Designing a nanobody against a DUF3168 protein from Paracoccus

The site we want to cover poses a problem of mixed chemistry. It is built mostly from strands, with acidic and basic side chains lying close to small hydrophobic patches and exposed backbone. A binder has to cover the greasy parts while providing partners for the polar groups it shields from water.

The target is a DUF3168 domain-containing protein from Paracoccus, possibly just one domain of it: MLEPSLALQTAVGDALAASPAVTAHVAPERIRAGSIRPEFMPAILLPAGNVEILGRAASGQTVAEVSLILHLWAVQDSSDVAQEIAGAVLAVLMDAPPAAGFWFDEWDRPSLAWVPDPDPAQSHSHAAIKLRAVIRWRAI

Our starting binder is a nanobody, or VHH: DVQLQASGGGSVQAGGSLRLSCVASQNLDSFSSVGWYRQVPGSQRERVALILSGDIFYAGSVEGRFTISRDNAKNSIYLQMNNLKPEDSAVYYCRAFRGGAYWGQGTQVTVSS

A model of the two together, with the target as the first chain:
Amino acid sequence: MLEPSLALQTAVGDALAASPAVTAHVAPERIRAGSIRPEFMPAILLPAGNVEILGRAASGQTVAEVSLILHLWAVQDSSDVAQEIAGAVLAVLMDAPPAAGFWFDEWDRPSLAWVPDPDPAQSHSHAAIKLRAVIRWRAI
Amino acid sequence: DVQLQASGGGSVQAGGSLRLSCVASQNLDSFSSVGWYRQVPGSQRERVALILSGDIFYAGSVEGRFTISRDNAKNSIYLQMNNLKPEDSAVYYCRAFRGGAYWGQGTQVTVSS
Repeated sequence: MLEPSLALQTAVGDALAASPAVTAHVAPERIRAGSIRPEFMPAILLPAGNVEILGRAASGQTVAEVSLILHLWAVQDSSDVAQEIAGAVLAVLMDAPPAAGFWFDEWDRPSLAWVPDPDPAQSHSHAAIKLRAVIRWRAI
Repeated sequence: DVQLQASGGGSVQAGGSLRLSCVASQNLDSFSSVGWYRQVPGSQRERVALILSGDIFYAGSVEGRFTISRDNAKNSIYLQMNNLKPEDSAVYYCRAFRGGAYWGQGTQVTVSS
């Protein structure tokens, strides 16, 4: 049985790891699950999402709304690397990522907010990118 | 350029009925979904009723009392609200989705006990 938040996390992570513009800055192994400030930067973190089951369609498919917050962490320096990574991520996620075993009914354009670091001595950049989709799948 | 115009709100006593209407500036078939949401001040906007590719979904609190429908010839989405309760009081927003949400301006529904 499909778990919708993991399905969306996987599709998003795979799409980011397949983007040369993203991987020029972020090693694929640093595009991963988790919500804790990463030890190694730059990194893209995909914490567990929120799921609301909307119901079952007449065709028997299950339909759910899923929301995720993707976290981008980078060292803040004079090169604007965080902004370059953010732009590459947004470009990938303007459209719904490829999906295996499920289909998109809705895919929101992403929104980004830069999150102030409560410890300014660390010189890190942190972006939160909100993702929201409605997906459907066939239960087996 | 998508515009949605909501109407039909008003004041009614508990147990009454209202019918909300929403007229879209574009063909409804161009959207992947259409629906109605509502918001009480200080709360998040909540889904009331949704049409996704012809499938209809209701919030549990309104199921059996509310009916969503659409008329493509009039580019209109409707919400028939029966057996209204004071907890149904809110601003009701129509919504259409294509790459993102488009919202109507809202119409106030007030149900007095």

Residues are numbered sequentially along each chain, without an antibody numbering scheme. Every structure and binding outcome here is a computer prediction, based on how a model judges the interface, and none is a measurement. Substitutions are always in the binder, and each variant is compared with the reference, the best design up to that point.

1. We begin with S32A+L52Y+G100K. In the starting design, S32 in CDR1 hydrogen-bonds to the backbone of target D105, L52 in CDR2 rests against target E106, and G100 in CDR3 grazes target W107 and R109. The predicted effect is strongly negative, and we keep the starting design. The model cannot place this variant reliably, so there are no new contacts to read. The lost hydroxyl, the added ring and the new charge are all possible causes.

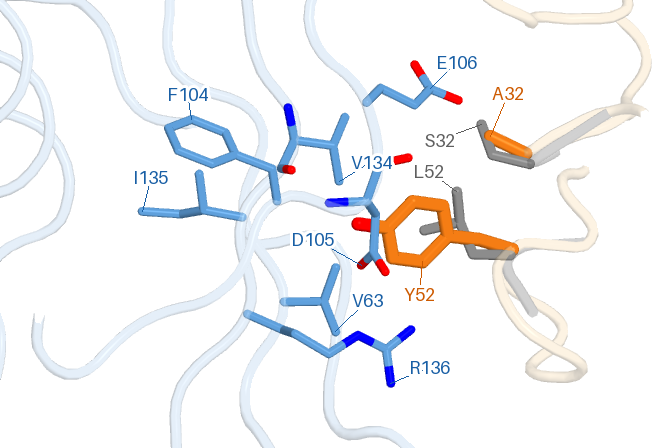
L52Y and S32A near target D105, E106, V134 and R136, with the variant laid onto the reference pose, old side chains in gray, new ones in orange and target residues in blue. The close-ups each come from a single predicted structure, whose polar contacts are dashed; a bond that most other predictions lack is treated as absent in the text.

2. Next comes S32R+R98M+G99S. S32 has its hydrogen bond to the backbone of target D105. In CDR3, R98 only brushes target R109, while G99 bonds to that arginine backbone to backbone. The combination is predicted to strengthen binding and becomes the reference. Neither R32 nor M98 holds a steady contact, and S99 only skims target W107, D108 and R109, although binder S33 now packs against target E106. These contacts do little to explain the gain. Removing a positive charge near target R109 may help, but that change is not tested alone.

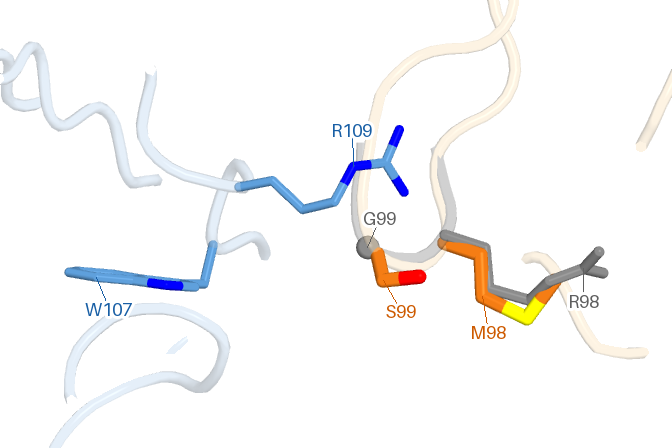
G99S and R98M beside target W107 and R109.

3. Now consider L50M+D55E+R95N. In CDR2, L50 lightly touches target L54, while D55 packs on target A57, hydrogen-bonds to the backbone of A58 and forms a salt bridge with R136. R95 in CDR3 pairs with target E106, though it also lies near the like charge of target R132. This set is predicted to be severely damaging, and the reference stands. No dependable pose emerges. Glutamate keeps the charge at position 55 but may reach too far, and asparagine cannot reproduce the salt bridge at 95.

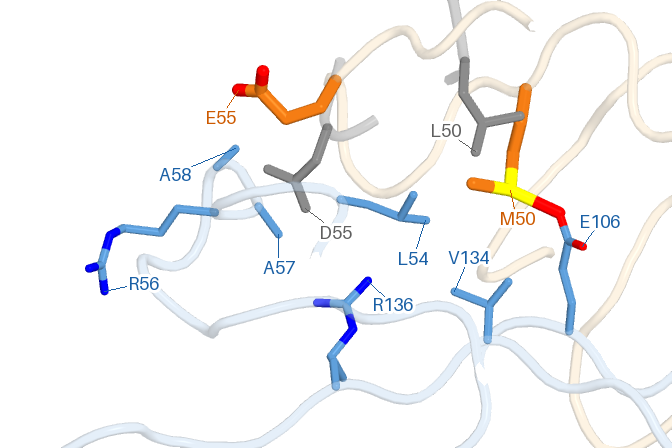
D55E and L50M near target L54, A57, A58 and R136.

4. Here we try L52I+F57W+S99E. In this reference, L52 is in only loose contact with target L54, V63, D105, E106, V134 and R136. F57, also in CDR2, lies across target L54, G55, R56, A57 and V63, and S99 skims the target from W107 to R109. The variant is predicted to weaken binding sharply and is dropped. Its placement is too uncertain to interpret. Tryptophan might be too large for that patch, or glutamate might be repelled by target D108, but we cannot separate the three substitutions.

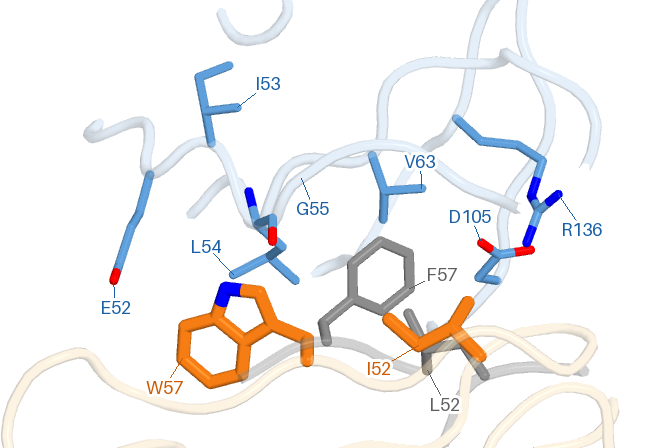
F57W and L52I among target L54, G55, V63, D105 and R136.

5. This variant carries only R95N, at the arginine that pairs with target E106 and sits near target R132. The predicted effect is negative and large, so R95 stays. N95 finds no lasting partner, and binder S33 stops packing on target E106, although binder R32 gains a hydrogen bond to the backbone of D105. The salt bridge appears to be worth more than any relief from the nearby like charge. This substitution could by itself account for variant 3.

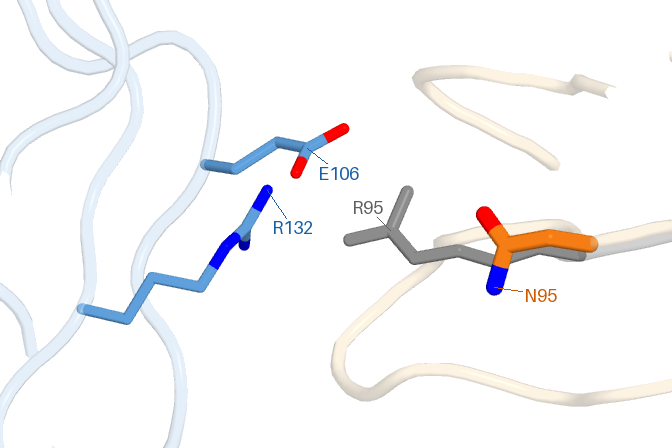
R95N with target E106 and R132.

6. We turn to S33T+F57A+F97S. S33 in CDR1 hydrogen-bonds to target E106 and packs against it. F57 covers the patch around target L54 and V63, and F97 in CDR3 lies on target E106, W107 and D108. Together they are predicted to be very damaging, and none is kept. The model finds no convincing arrangement for the complex. Replacing two aromatic rings with small side chains probably gives up much of the packing surface, while the effect of threonine remains unknown.

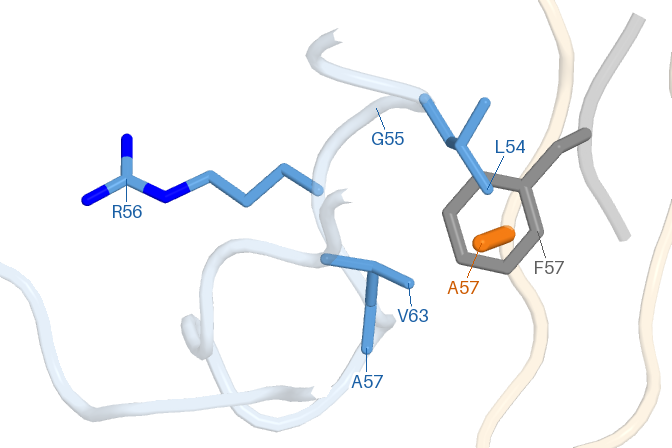
F57A against target L54, G55, R56, A57 and V63.

7. Take F57Y+R95N+F97H. Again, F57 spans target L54 to A57 and V63, R95 pairs with target E106, and F97 covers target E106 to D108. The set is predicted to weaken binding, and the reference is unchanged. Y57 packs only on target L54 and G55, and N95 has no stable contact. Binder D55 loses its salt bridge with target R136, and binder S33 its packing on E106. H97, however, packs on target E106 and R132 and hydrogen-bonds to D108 and R132. The loss is milder than with R95N alone, so these bonds may partly compensate, though Y57 could also contribute.

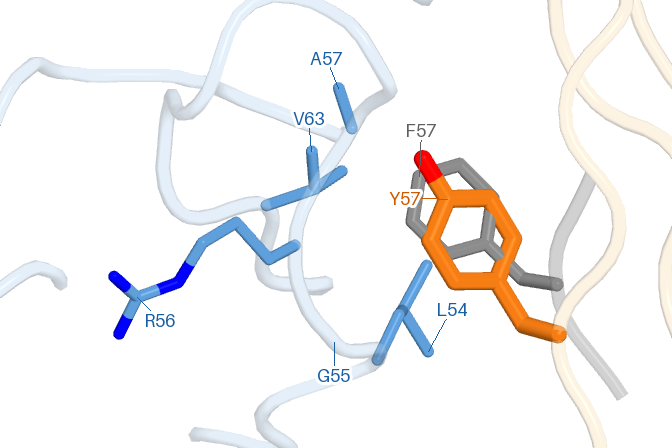
F57Y beside target L54, G55, R56, A57 and V63.

8. The single substitution F57Q changes the ring that lies over target L54, G55, R56, A57 and V63. It is predicted to weaken binding greatly, and we retain F57. There is no trustworthy pose, but this time the loss belongs to one position. A flat, nonpolar ring can lie against the backbone exposed at a glycine and cover the aliphatic side chains nearby. A flexible, polar glutamine is presumably a poor replacement in both roles.

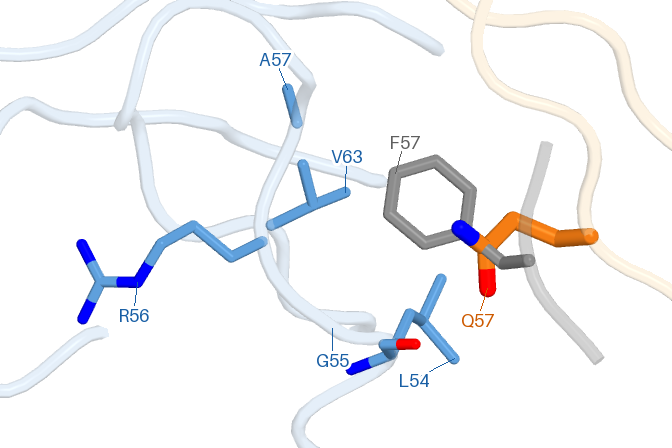
F57Q facing target L54, G55, R56, A57 and V63.

9. Now we have L52K+D55L+R95Y. L52 sits loosely near target V134 and R136, among others, while D55 and R95 form salt bridges with target R136 and E106, respectively. The predicted effect is heavily negative, and the variant is set aside. The model does not settle on a binding mode. Both of those charged side chains are gone, and the lysine may bring a positive charge close to target R136, so several explanations are plausible.

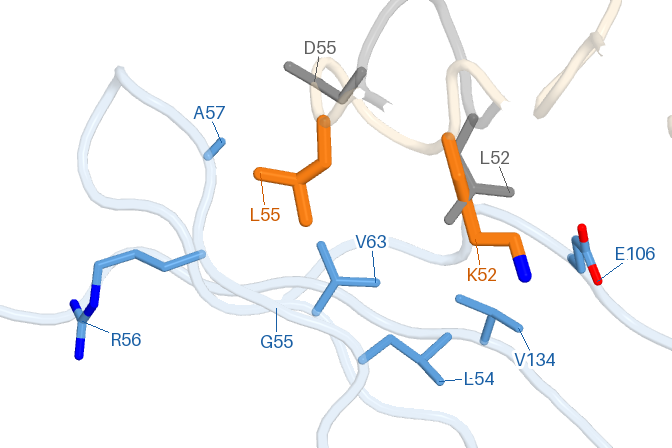
L52K and D55L near target L54, A57, V63, E106 and V134.

10. The next combination is S33D+F57Y+F97M. S33 hydrogen-bonds to target E106, F57 packs around target L54 and V63, and F97 rests on target E106, W107 and D108. This is predicted to be highly damaging, so the reference holds. The contacts cannot be read with confidence. Aspartate at 33 would face the like charge of target E106, and methionine lacks the flat face of a ring. Y57 was compatible with a defined pose in variant 7, which suggests that it is not the whole explanation.

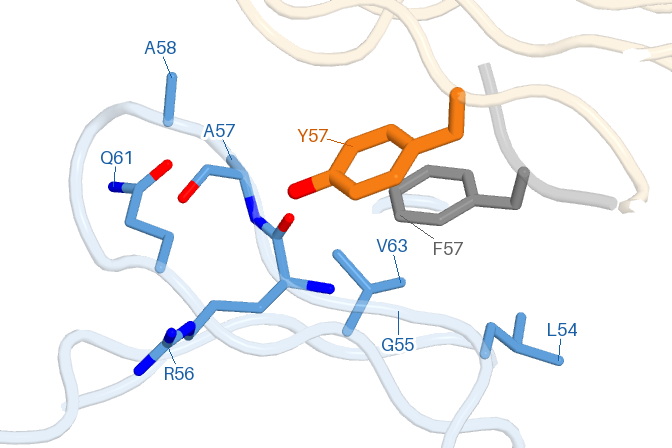
F57Y with target L54, G55, R56, A57 and V63.

11. With L52Y+D55W+F57M, all the changes fall in CDR2. L52 makes glancing contacts, D55 engages target A57, A58 and R136, and F57 covers the patch around target L54. The trio is predicted to weaken binding drastically and is not carried forward. No credible pose is available. The loop loses both its aspartate and its phenylalanine, and the new rings at 52 and 55 may crowd it.

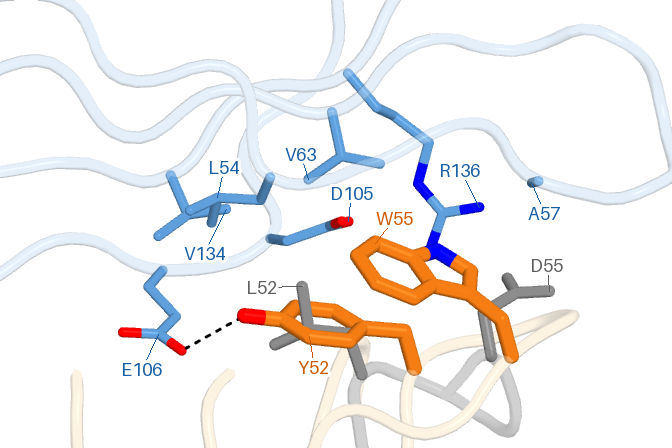
L52Y and D55W among target L54, A57, D105, E106, V134 and R136.

12. Consider L52I+S53N+F97W. L52 is loosely seated near target D105, V134 and R136, its CDR2 neighbour S53 just reaches target D105, and F97 packs on target E106, W107 and D108. The combination is predicted to be advantageous, and we adopt it as the reference. I52 packs on target D105 and V134, with a backbone hydrogen bond to R136, and N53 hydrogen-bonds to D105. W97 keeps the packing on target E106 and W107 and hydrogen-bonds to D108, presumably through its indole NH. Binder R32 also bonds to the backbone of target D105, while binder S33 loses its packing on E106. Any of the three substitutions could contribute. Since L52I also appeared in variant 4, suspicion there shifts toward its companions.

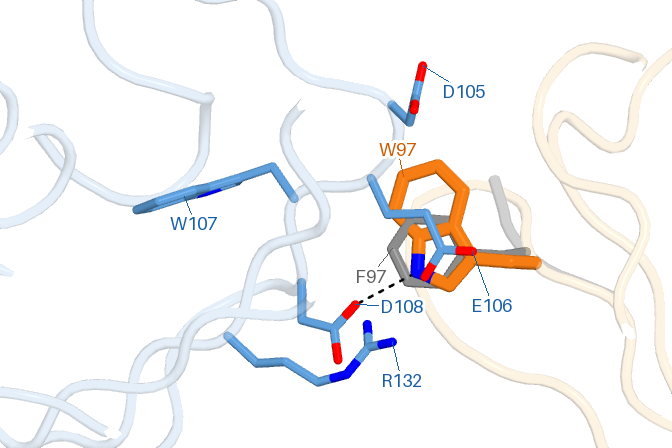
F97W beside target D105, E106, W107, D108 and R132.

13. We move to S33L+N53P+D55G. S33 and N53 hydrogen-bond to target E106 and D105, respectively, and D55 engages target A57, A58 and R136. The predicted effect is strongly negative, leaving the reference in place. The model cannot position the binder with any certainty. Three polar side chains that had partners are lost, and proline and glycine may also reshape CDR2.

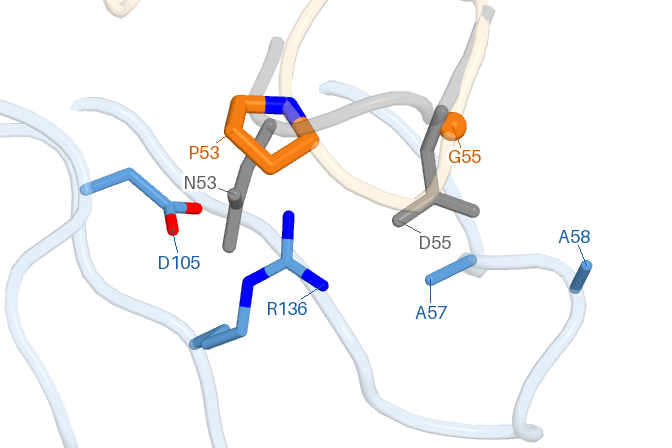
N53P and D55G near target A57, A58, D105 and R136, with the variant laid onto the reference pose.

14. S99G restores the starting residue at a position where serine only skims target W107, D108 and R109. The predicted effect is positive, and this becomes the reference. G99 recovers its backbone-to-backbone hydrogen bond with target R109, and the backbones of both G99 and M98 make further bonds to that arginine. Binder R32 now packs on target D105, while framework R47 loses a salt bridge with target E65. Glycine probably lets the loop approach closely or adopt angles that serine disfavors. Variant 2 may therefore have gained in spite of G99S.

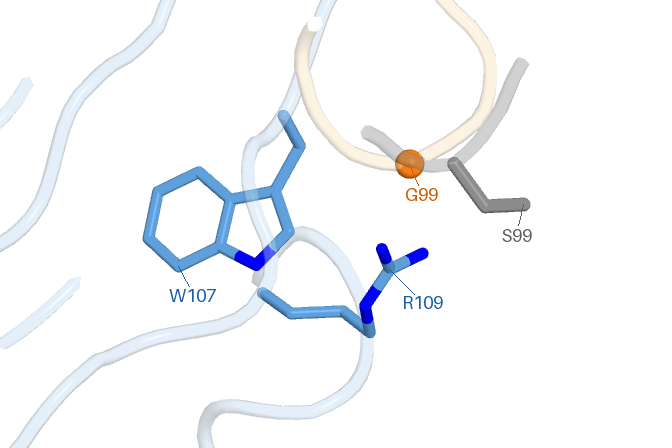
S99G next to target W107 and R109.

15. Y102T alters a CDR3 residue that makes only fleeting contact with target R109. The substitution is predicted to be tolerated, with essentially no change, so we stay with the reference and its tyrosine. T102 has no persistent contact with the target. The ring seems to contribute little here, as we might expect at the rim of an interface.

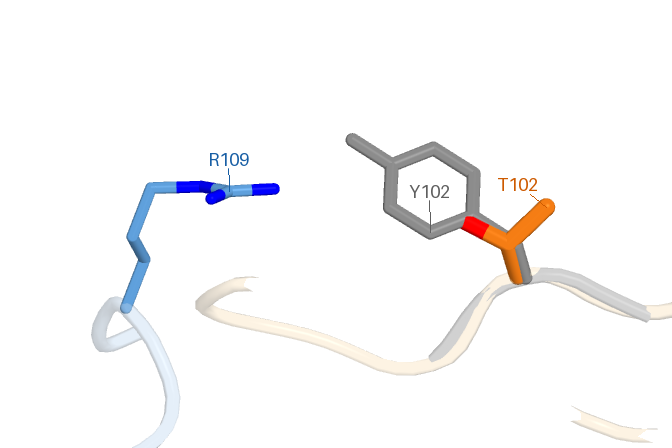
Y102T near target R109.

16. R32H changes the CDR1 arginine that now packs on target D105 and hydrogen-bonds to its backbone. It is predicted to weaken binding, and R32 is retained. H32 makes no steady contact, and binder I52 loses its packing on target V134. Histidine is shorter, more rigid and mostly uncharged, so it may be unable to take up the arginine's position beside that aspartate.

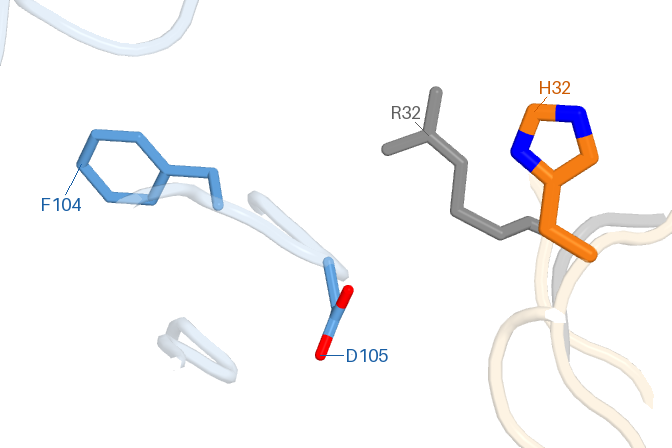
R32H beside target F104 and D105.

The best design overall is variant 14, which carries S32R+L52I+S53N+F97W+R98M relative to the start. Its interface is modelled with confidence, and it is predicted to bind far more strongly than the starting nanobody.

Its sequence is: DVQLQASGGGSVQAGGSLRLSCVASQNLDSFRSVGWYRQVPGSQRERVALIINGDIFYAGSVEGRFTISRDNAKNSIYLQMNNLKPEDSAVYYCRAWMGGAYWGQGTQVTVSS

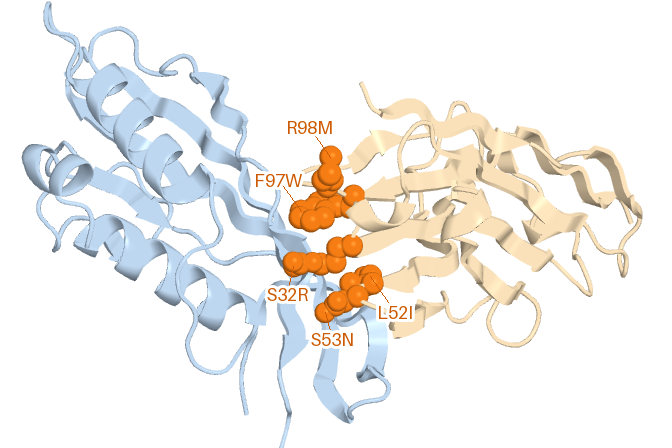
The whole final complex, with the target in pale blue, the binder in pale orange and the side chains that differ from the start as orange spheres.

So what does this target want from a binder? Single substitutions give the clearest evidence. The predictions favor phenylalanine at binder position 57, over the patch around target L54 and V63, and arginine at 95, paired with target E106. They prefer glycine to serine at 99, where the backbone meets target R109, and arginine to histidine at 32, against target D105. Position 102 appears permissive, at least toward threonine.

The remaining preferences rest on combined substitutions and modelled contacts. They point to a branched aliphatic residue at 52 against target V134, hydrogen-bonding side chains at 33 and 53 for target E106 and D105, and aspartate at 55 for target R136. Position 97 seems to suit an aromatic ring that can also hydrogen-bond to target D108, and 98 accommodates an uncharged methionine beside target R109. Framework R47, never varied, pairs with target E52. The predictions argue against trading the ring at 57 for a flexible polar side chain, removing the charge at 95 or adding a side chain at 99, and, more tentatively, against stripping the polar groups from CDR2.